# Mutating a minibinder against the XDJ1 J domain

The surface our binder covers is mostly helical, mixing aromatic and aliphatic side chains with several positive charges, an aspartate and a loop histidine. It belongs to the J domain of XDJ1, a DnaJ homolog from Saccharomyces cerevisiae.

Target sequence: GDRLYDVLGVTRDATVQEIKTAYRKLALKHHPDKYVDQDSKEVNEIKFKEITAAYEILSDPEKKSHYDLYGDD

Starting binder, 89 residues: SELEEELMLLIKLFPEEAQKGILKLVARAGNEDDAEKVRKIAKEEAGKYDEDEAKFFLIIFKVATRATGGSPKKGVQLMARLYREIEAQ

The predicted pose of the binder on its target:
Amino acid sequence: GDRLYDVLGVTRDATVQEIKTAYRKLALKHHPDKYVDQDSKEVNEIKFKEITAAYEILSDPEKKSHYDLYGDD
Amino acid sequence: SELEEELMLLIKLFPEEAQKGILKLVARAGNEDDAEKVRKIAKEEAGKYDEDEAKFFLIIFKVATRATGGSPKKGVQLMARLYREIEAQ
Repeated sequence: GDRLYDVLGVTRDATVQEIKTAYRKLALKHHPDKYVDQDSKEVNEIKFKEITAAYEILSDPEKKSHYDLYGDD
Repeated sequence: SELEEELMLLIKLFPEEAQKGILKLVARAGNEDDAEKVRKIAKEEAGKYDEDEAKFFLIIFKVATRATGGSPKKGVQLMARLYREIEAQ
């Protein structure tokens, strides 16, 4: 299903611009360089990588089409 | 490299008008060997944007510094090179 859309906090019918806007907000929030505390940096780095992987798929029309058809398989 | 790919992604997310600050940063700091002076100049250039854009600009600068082995001068040069590559697309 909708896992990658849920990762970015958008719905399946989100436009390309809405997907970009959502990713930008999350990237600013979770980038590890915002944090001094090492534990915070590690937690947010995991989240940052997760949102980035979702965005790389959903921002590419061919990868998005494949994901929309087949999901995570 | 993975850091360069991340940097390309981050620069593309930055508003186009604000991306021009990368060129101003390299003009002011691209030949500056004193790392603390480069960091000060980067903060000054970031201060020209609203709060969220300033934070994003400084994140780009920090990632670029790491990508060049911790050299703020080379990091600034890398930011400008990648911006020009994006502009040429």

Binder helix 1 meets the target's K20, Y23, H31, F48 and Y55, while helix 4 lies against its R24, L28, H31 and D33. All structures and outcomes here are predictions, and experiments might tell a different story. Each variant is compared with the baseline, the best design so far.

## 1. E6R

Q: True or false: E6R weakens binding?

A: True, predicted binding is far weaker. In helix 1, E6 hydrogen-bonds to the target's H31 and rests against its F48. With arginine, the binder cannot be placed reliably, suggesting that a longer, positive side chain suits this spot poorly.

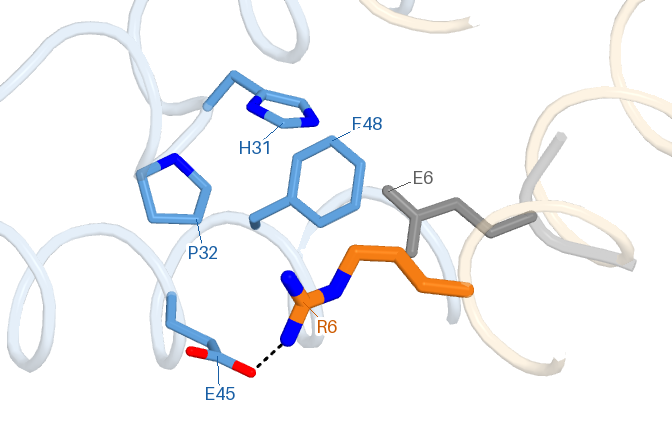
E6R beside target H31, E45 and F48, with the old side chain gray, the new one orange and target residues blue. In every panel, a dashed line is a polar contact in that particular model; the text follows the consensus of the predictions, so the two can differ.

## 2. L9E/I59F

Q: Would L9E/I59F outperform the baseline?

A: No, it is predicted to do far worse. Binder L9 lies against target Y23 and Y55, and binder I59 against target H31. The variant has no dependable docking arrangement. A charge among the tyrosines or a bulky ring beside the histidine could be responsible.

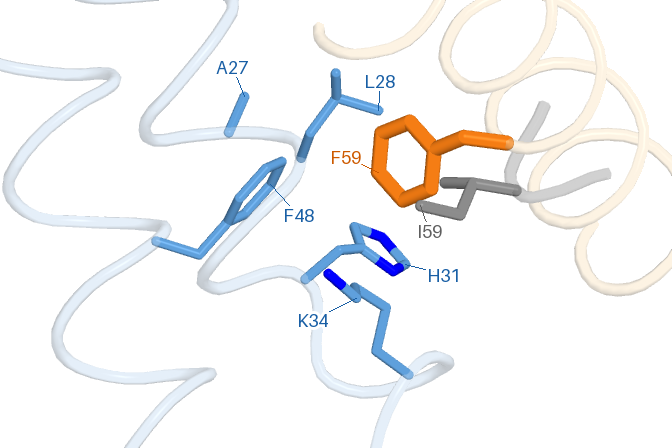
I59F beside target L28, H31, K34 and F48.

## 3. K55E

Q: Does binding rise after K55E?

A: Yes, predicted binding rises sharply. In helix 4, K55 only grazes target L28, whereas glutamate forms a salt bridge with target K34. Reversing the charge plausibly turns repulsion into attraction. This variant becomes the baseline.

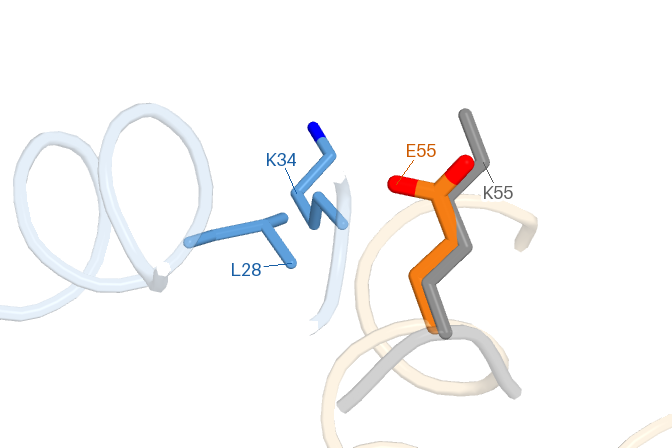
K55E beside target L28 and K34.

## 4. F56L

Q: What effect does F56L have on binding?

A: None, or nearly so, in the prediction. Leucine sits against target L28 as phenylalanine does, so this helix 4 contact seems not to need a ring. The baseline keeps F56.

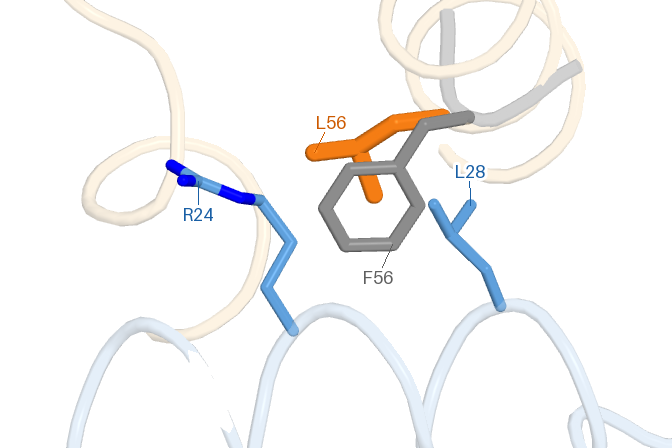
F56L beside target R24 and L28.

## 5. L9W/K12Q

Q: Is L9W/K12Q worth making?

A: Probably not; binding is predicted to fall steeply. Tryptophan keeps L9's contact with target Y55 but loses Y23. Glutamine gives up K12's backbone hydrogen bond to target K20. The large ring may displace helix 1, though the two effects cannot be separated.

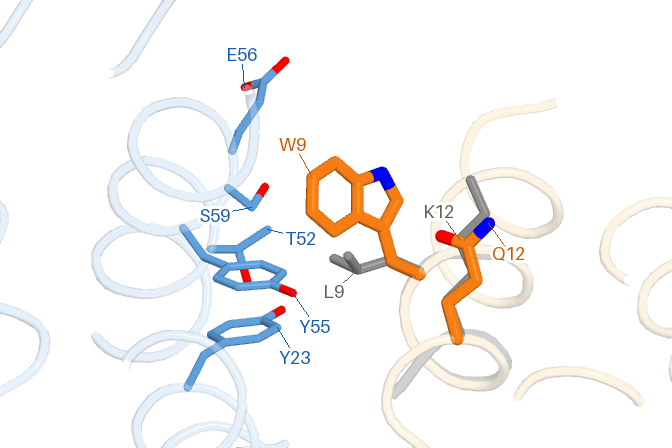
The L9W/K12Q variant near target Y23, Y55 and E56.

## 6. F56I

Q: True or false: F56I makes a weaker binder?

A: True, modelled binding weakens. Position 56 trades target L28 for R24, and binder L13 loses its contact with target Y55. Since leucine is tolerated here, isoleucine's branching near the backbone may be the difficulty.

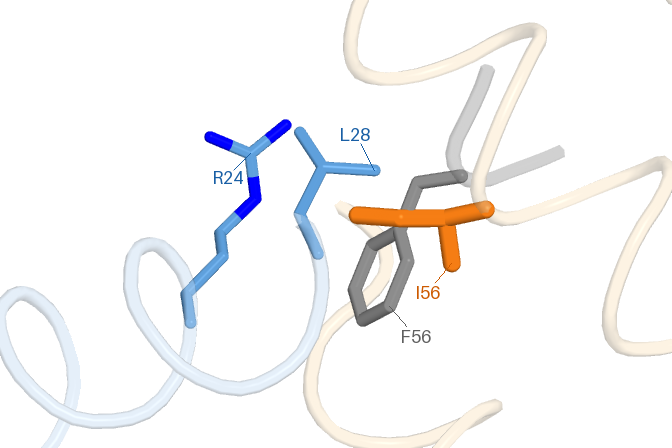
F56I beside target R24 and L28.

## 7. F14L

Q: Would F14L beat the baseline?

A: No, the two roughly tie in predicted binding. F14, in a binder loop, only brushes target R24, and leucine makes no lasting contact, so little seems at stake. The baseline stands.

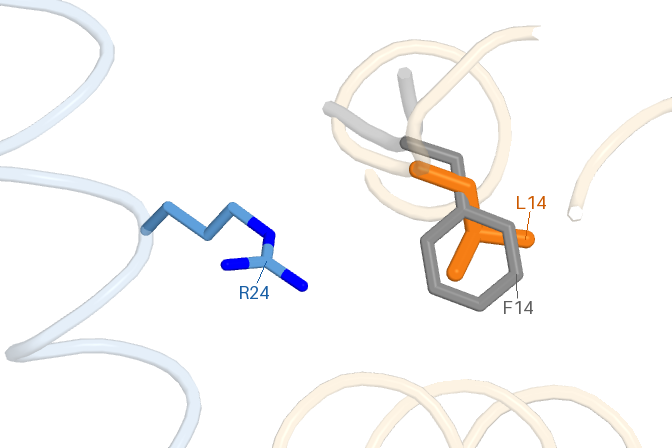
F14L beside target R24.

## 8. E6L/F56Q

Q: Does binding increase with E6L/F56Q?

A: No, computed binding falls heavily, and no trustworthy bound arrangement emerges. Leucine cannot reproduce E6's hydrogen bond to target H31, and glutamine puts a polar group where F56 meets target L28. Either could matter, although both variants that replace E6 fare badly.

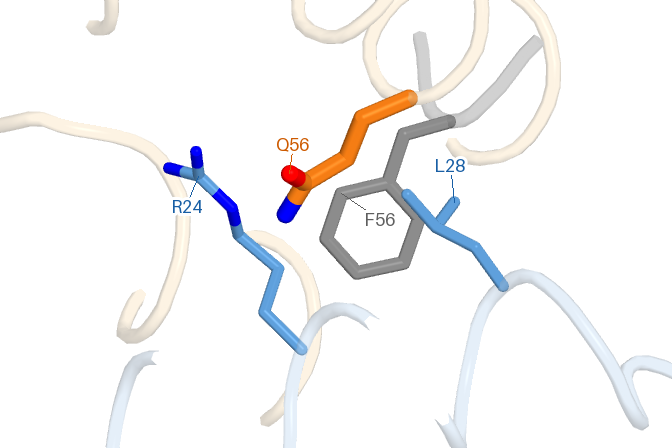
F56Q beside target R24 and L28.

## 9. E55M/F56M

Q: Which word describes the effect of E55M/F56M on binding?

A: Negligible, as predicted binding barely shifts. The salt bridge to target K34 disappears, and both methionines lean on target L28. New packing may compensate, or much of the K55E gain may come from removing lysine. The baseline is unchanged.

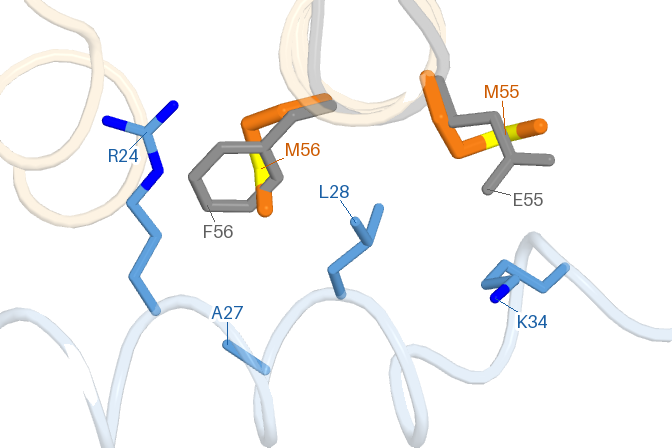
E55M/F56M beside target R24, L28 and K34.

## 10. P15E/I59M

Q: How about P15E/I59M: is it worth it?

A: Probably not; a large loss of binding is expected. In the binder's loop, P15's packing against target R24 becomes a salt bridge. Position 59 keeps target H31 but trades K34 for L28, which also gains binder E55 and loses binder D52. The new bridge apparently cannot offset a looser loop or altered helix 4 packing.

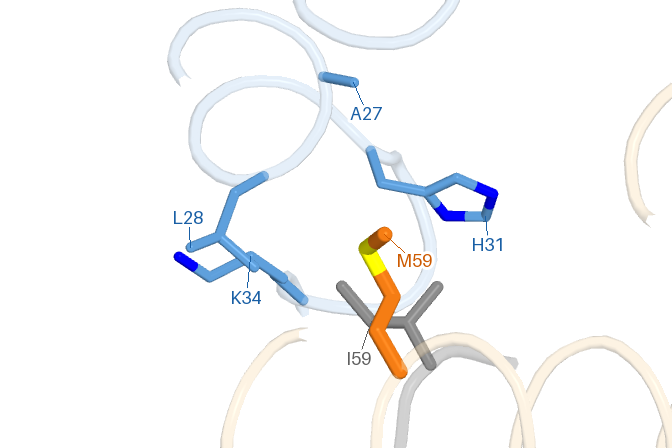
I59M beside target L28, H31 and K34.

## 11. K12P/F14L

Q: True or false: K12P/F14L weakens binding?

A: False, predicted binding strengthens. Proline keeps the backbone hydrogen bond to target K20, while L14 again has no steady partner. Binder E55 gains contact with target L28, and binder L9 loses target Y23.

Because F14L alone is neutral, K12P probably drives the gain, perhaps by stiffening the end of helix 1 or removing a positive charge near target K20. Both mutations join the baseline.

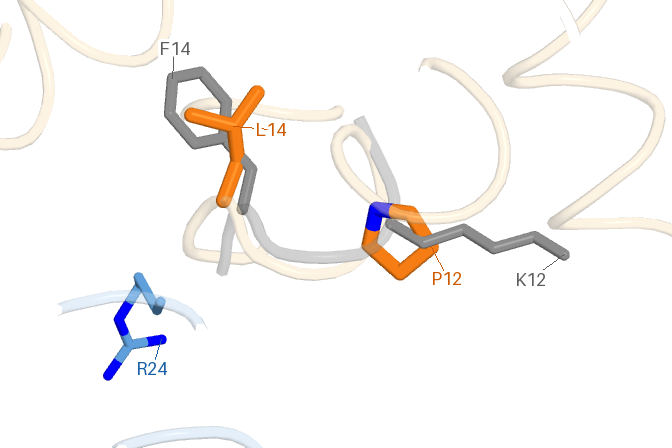
The K12P/F14L variant near target R24.

## 12. L13V/R66A

Q: Would L13V/R66A bind better than the baseline?

A: No, it is predicted to fall far short. Binder L13 touches target K20, Y23, R24 and Y55; the shorter valine loses K20 and a backbone hydrogen bond to R24. Alanine removes R66's salt bridge to target D33. Binder L9 and E55 also lose packing, although F56 gains target R24. Either mutation could account for the drop.

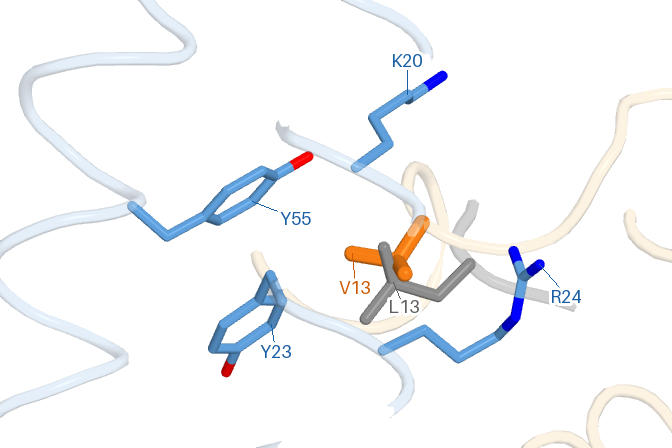
L13V beside target K20, Y23, R24 and Y55.

## 13. D52F/I59T

Q: Does binding rise after D52F/I59T?

A: No, modelled binding falls. In helix 4, phenylalanine extends D52's contact with target L28 to R24 and K25, while threonine keeps target H31 but loses K34. Binder L9 regains target Y23 and binder E53 pairs with target R24, but P12 loses its hydrogen bond. Added contacts need not make a better design.

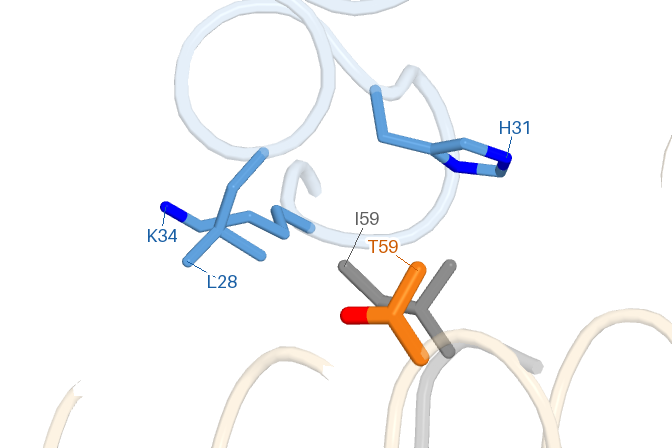
I59T beside target L28, H31 and K34.

## 14. I59V/V63A

Q: What follows for binding from I59V/V63A?

A: Decline, and the predicted drop is large. Valine at 59 reaches target H31 but no longer K34, while position 63 skims target H31 and D33 before and after. Binder E53 again pairs with target R24. These modest changes do not fully explain the loss; smaller side chains may leave helix 4 underpacked.

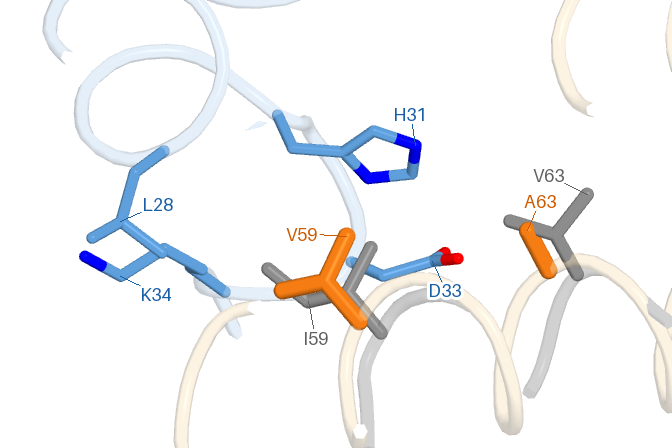
I59V/V63A beside target H31, D33 and K34.

## 15. E53D/F56L

Q: Is E53D/F56L worth making?

A: Probably, yes; a gain in binding is predicted. In helix 4, E53 has no steady partner, whereas the shorter aspartate forms a salt bridge with target R24. F56 rests on target A27 and L28, while leucine only grazes R24 and L28.

F56L is neutral on an earlier baseline, which points toward E53D without proving it. Both mutations are carried forward.

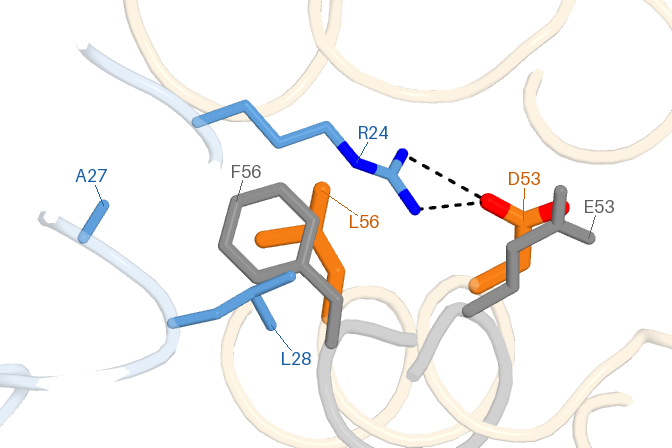
E53D/F56L beside target R24, A27 and L28.

## 16. L10F/V63S

Q: True or false: L10F/V63S makes a weaker binder?

A: True, computed binding weakens. In helix 1, L10 hardly reaches target Y23 and H31, whereas phenylalanine presses against both, plus A27 and F48. Serine loses V63's faint contact with target D33. Binder L56 settles onto target R24 and L28, but binder I59 loses target K34. The ring may shift the interface, or serine may destabilize helix 4.

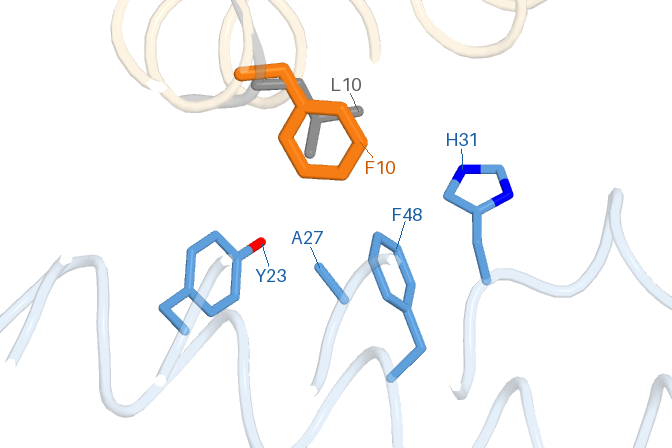
L10F beside target Y23, A27, H31 and F48.

## What this target wants

The best design overall is variant 15, which carries K12P/F14L/E53D/K55E/F56L. It has a confidently modelled interface and far better predicted binding than the start.

Final sequence: SELEEELMLLIPLLPEEAQKGILKLVARAGNEDDAEKVRKIAKEEAGKYDEDDAELFLIIFKVATRATGGSPKKGVQLMARLYREIEAQ

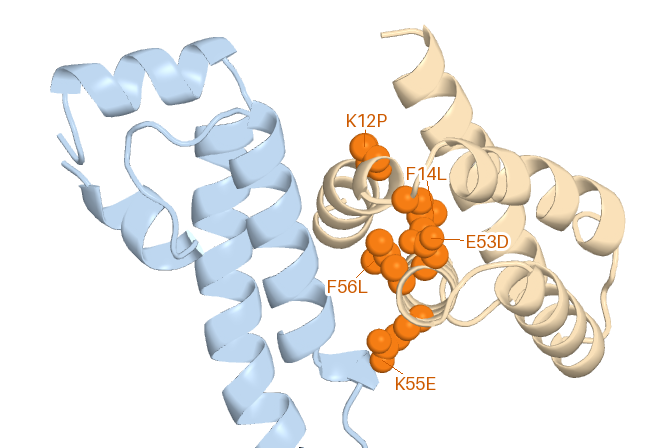
The final complex, with the target pale blue, the binder pale orange and side chains that differ from the start as orange spheres.

On binder helix 1, the predictions favor glutamate at 6 for target H31 and F48, leucines at 9 and 13 for the tyrosine patch, and proline at 12 beside target K20.

On helix 4, they favor complementary charges: D53 for target R24, E55 for target K34 and R66 for target D33. D52 stays against target L28, and isoleucine at 59 spans target H31 and K34. Position 56 accepts phenylalanine or leucine, and methionines at 55 and 56 are tolerated together.

The predictions argue against arginine at 6, lysine at 55 and isoleucine at 56. Every variant replacing binder L9, L13, I59, V63 or R66 also loses ground, as do those adding phenylalanine at 10 or 52, though each carries a second mutation that may share the blame.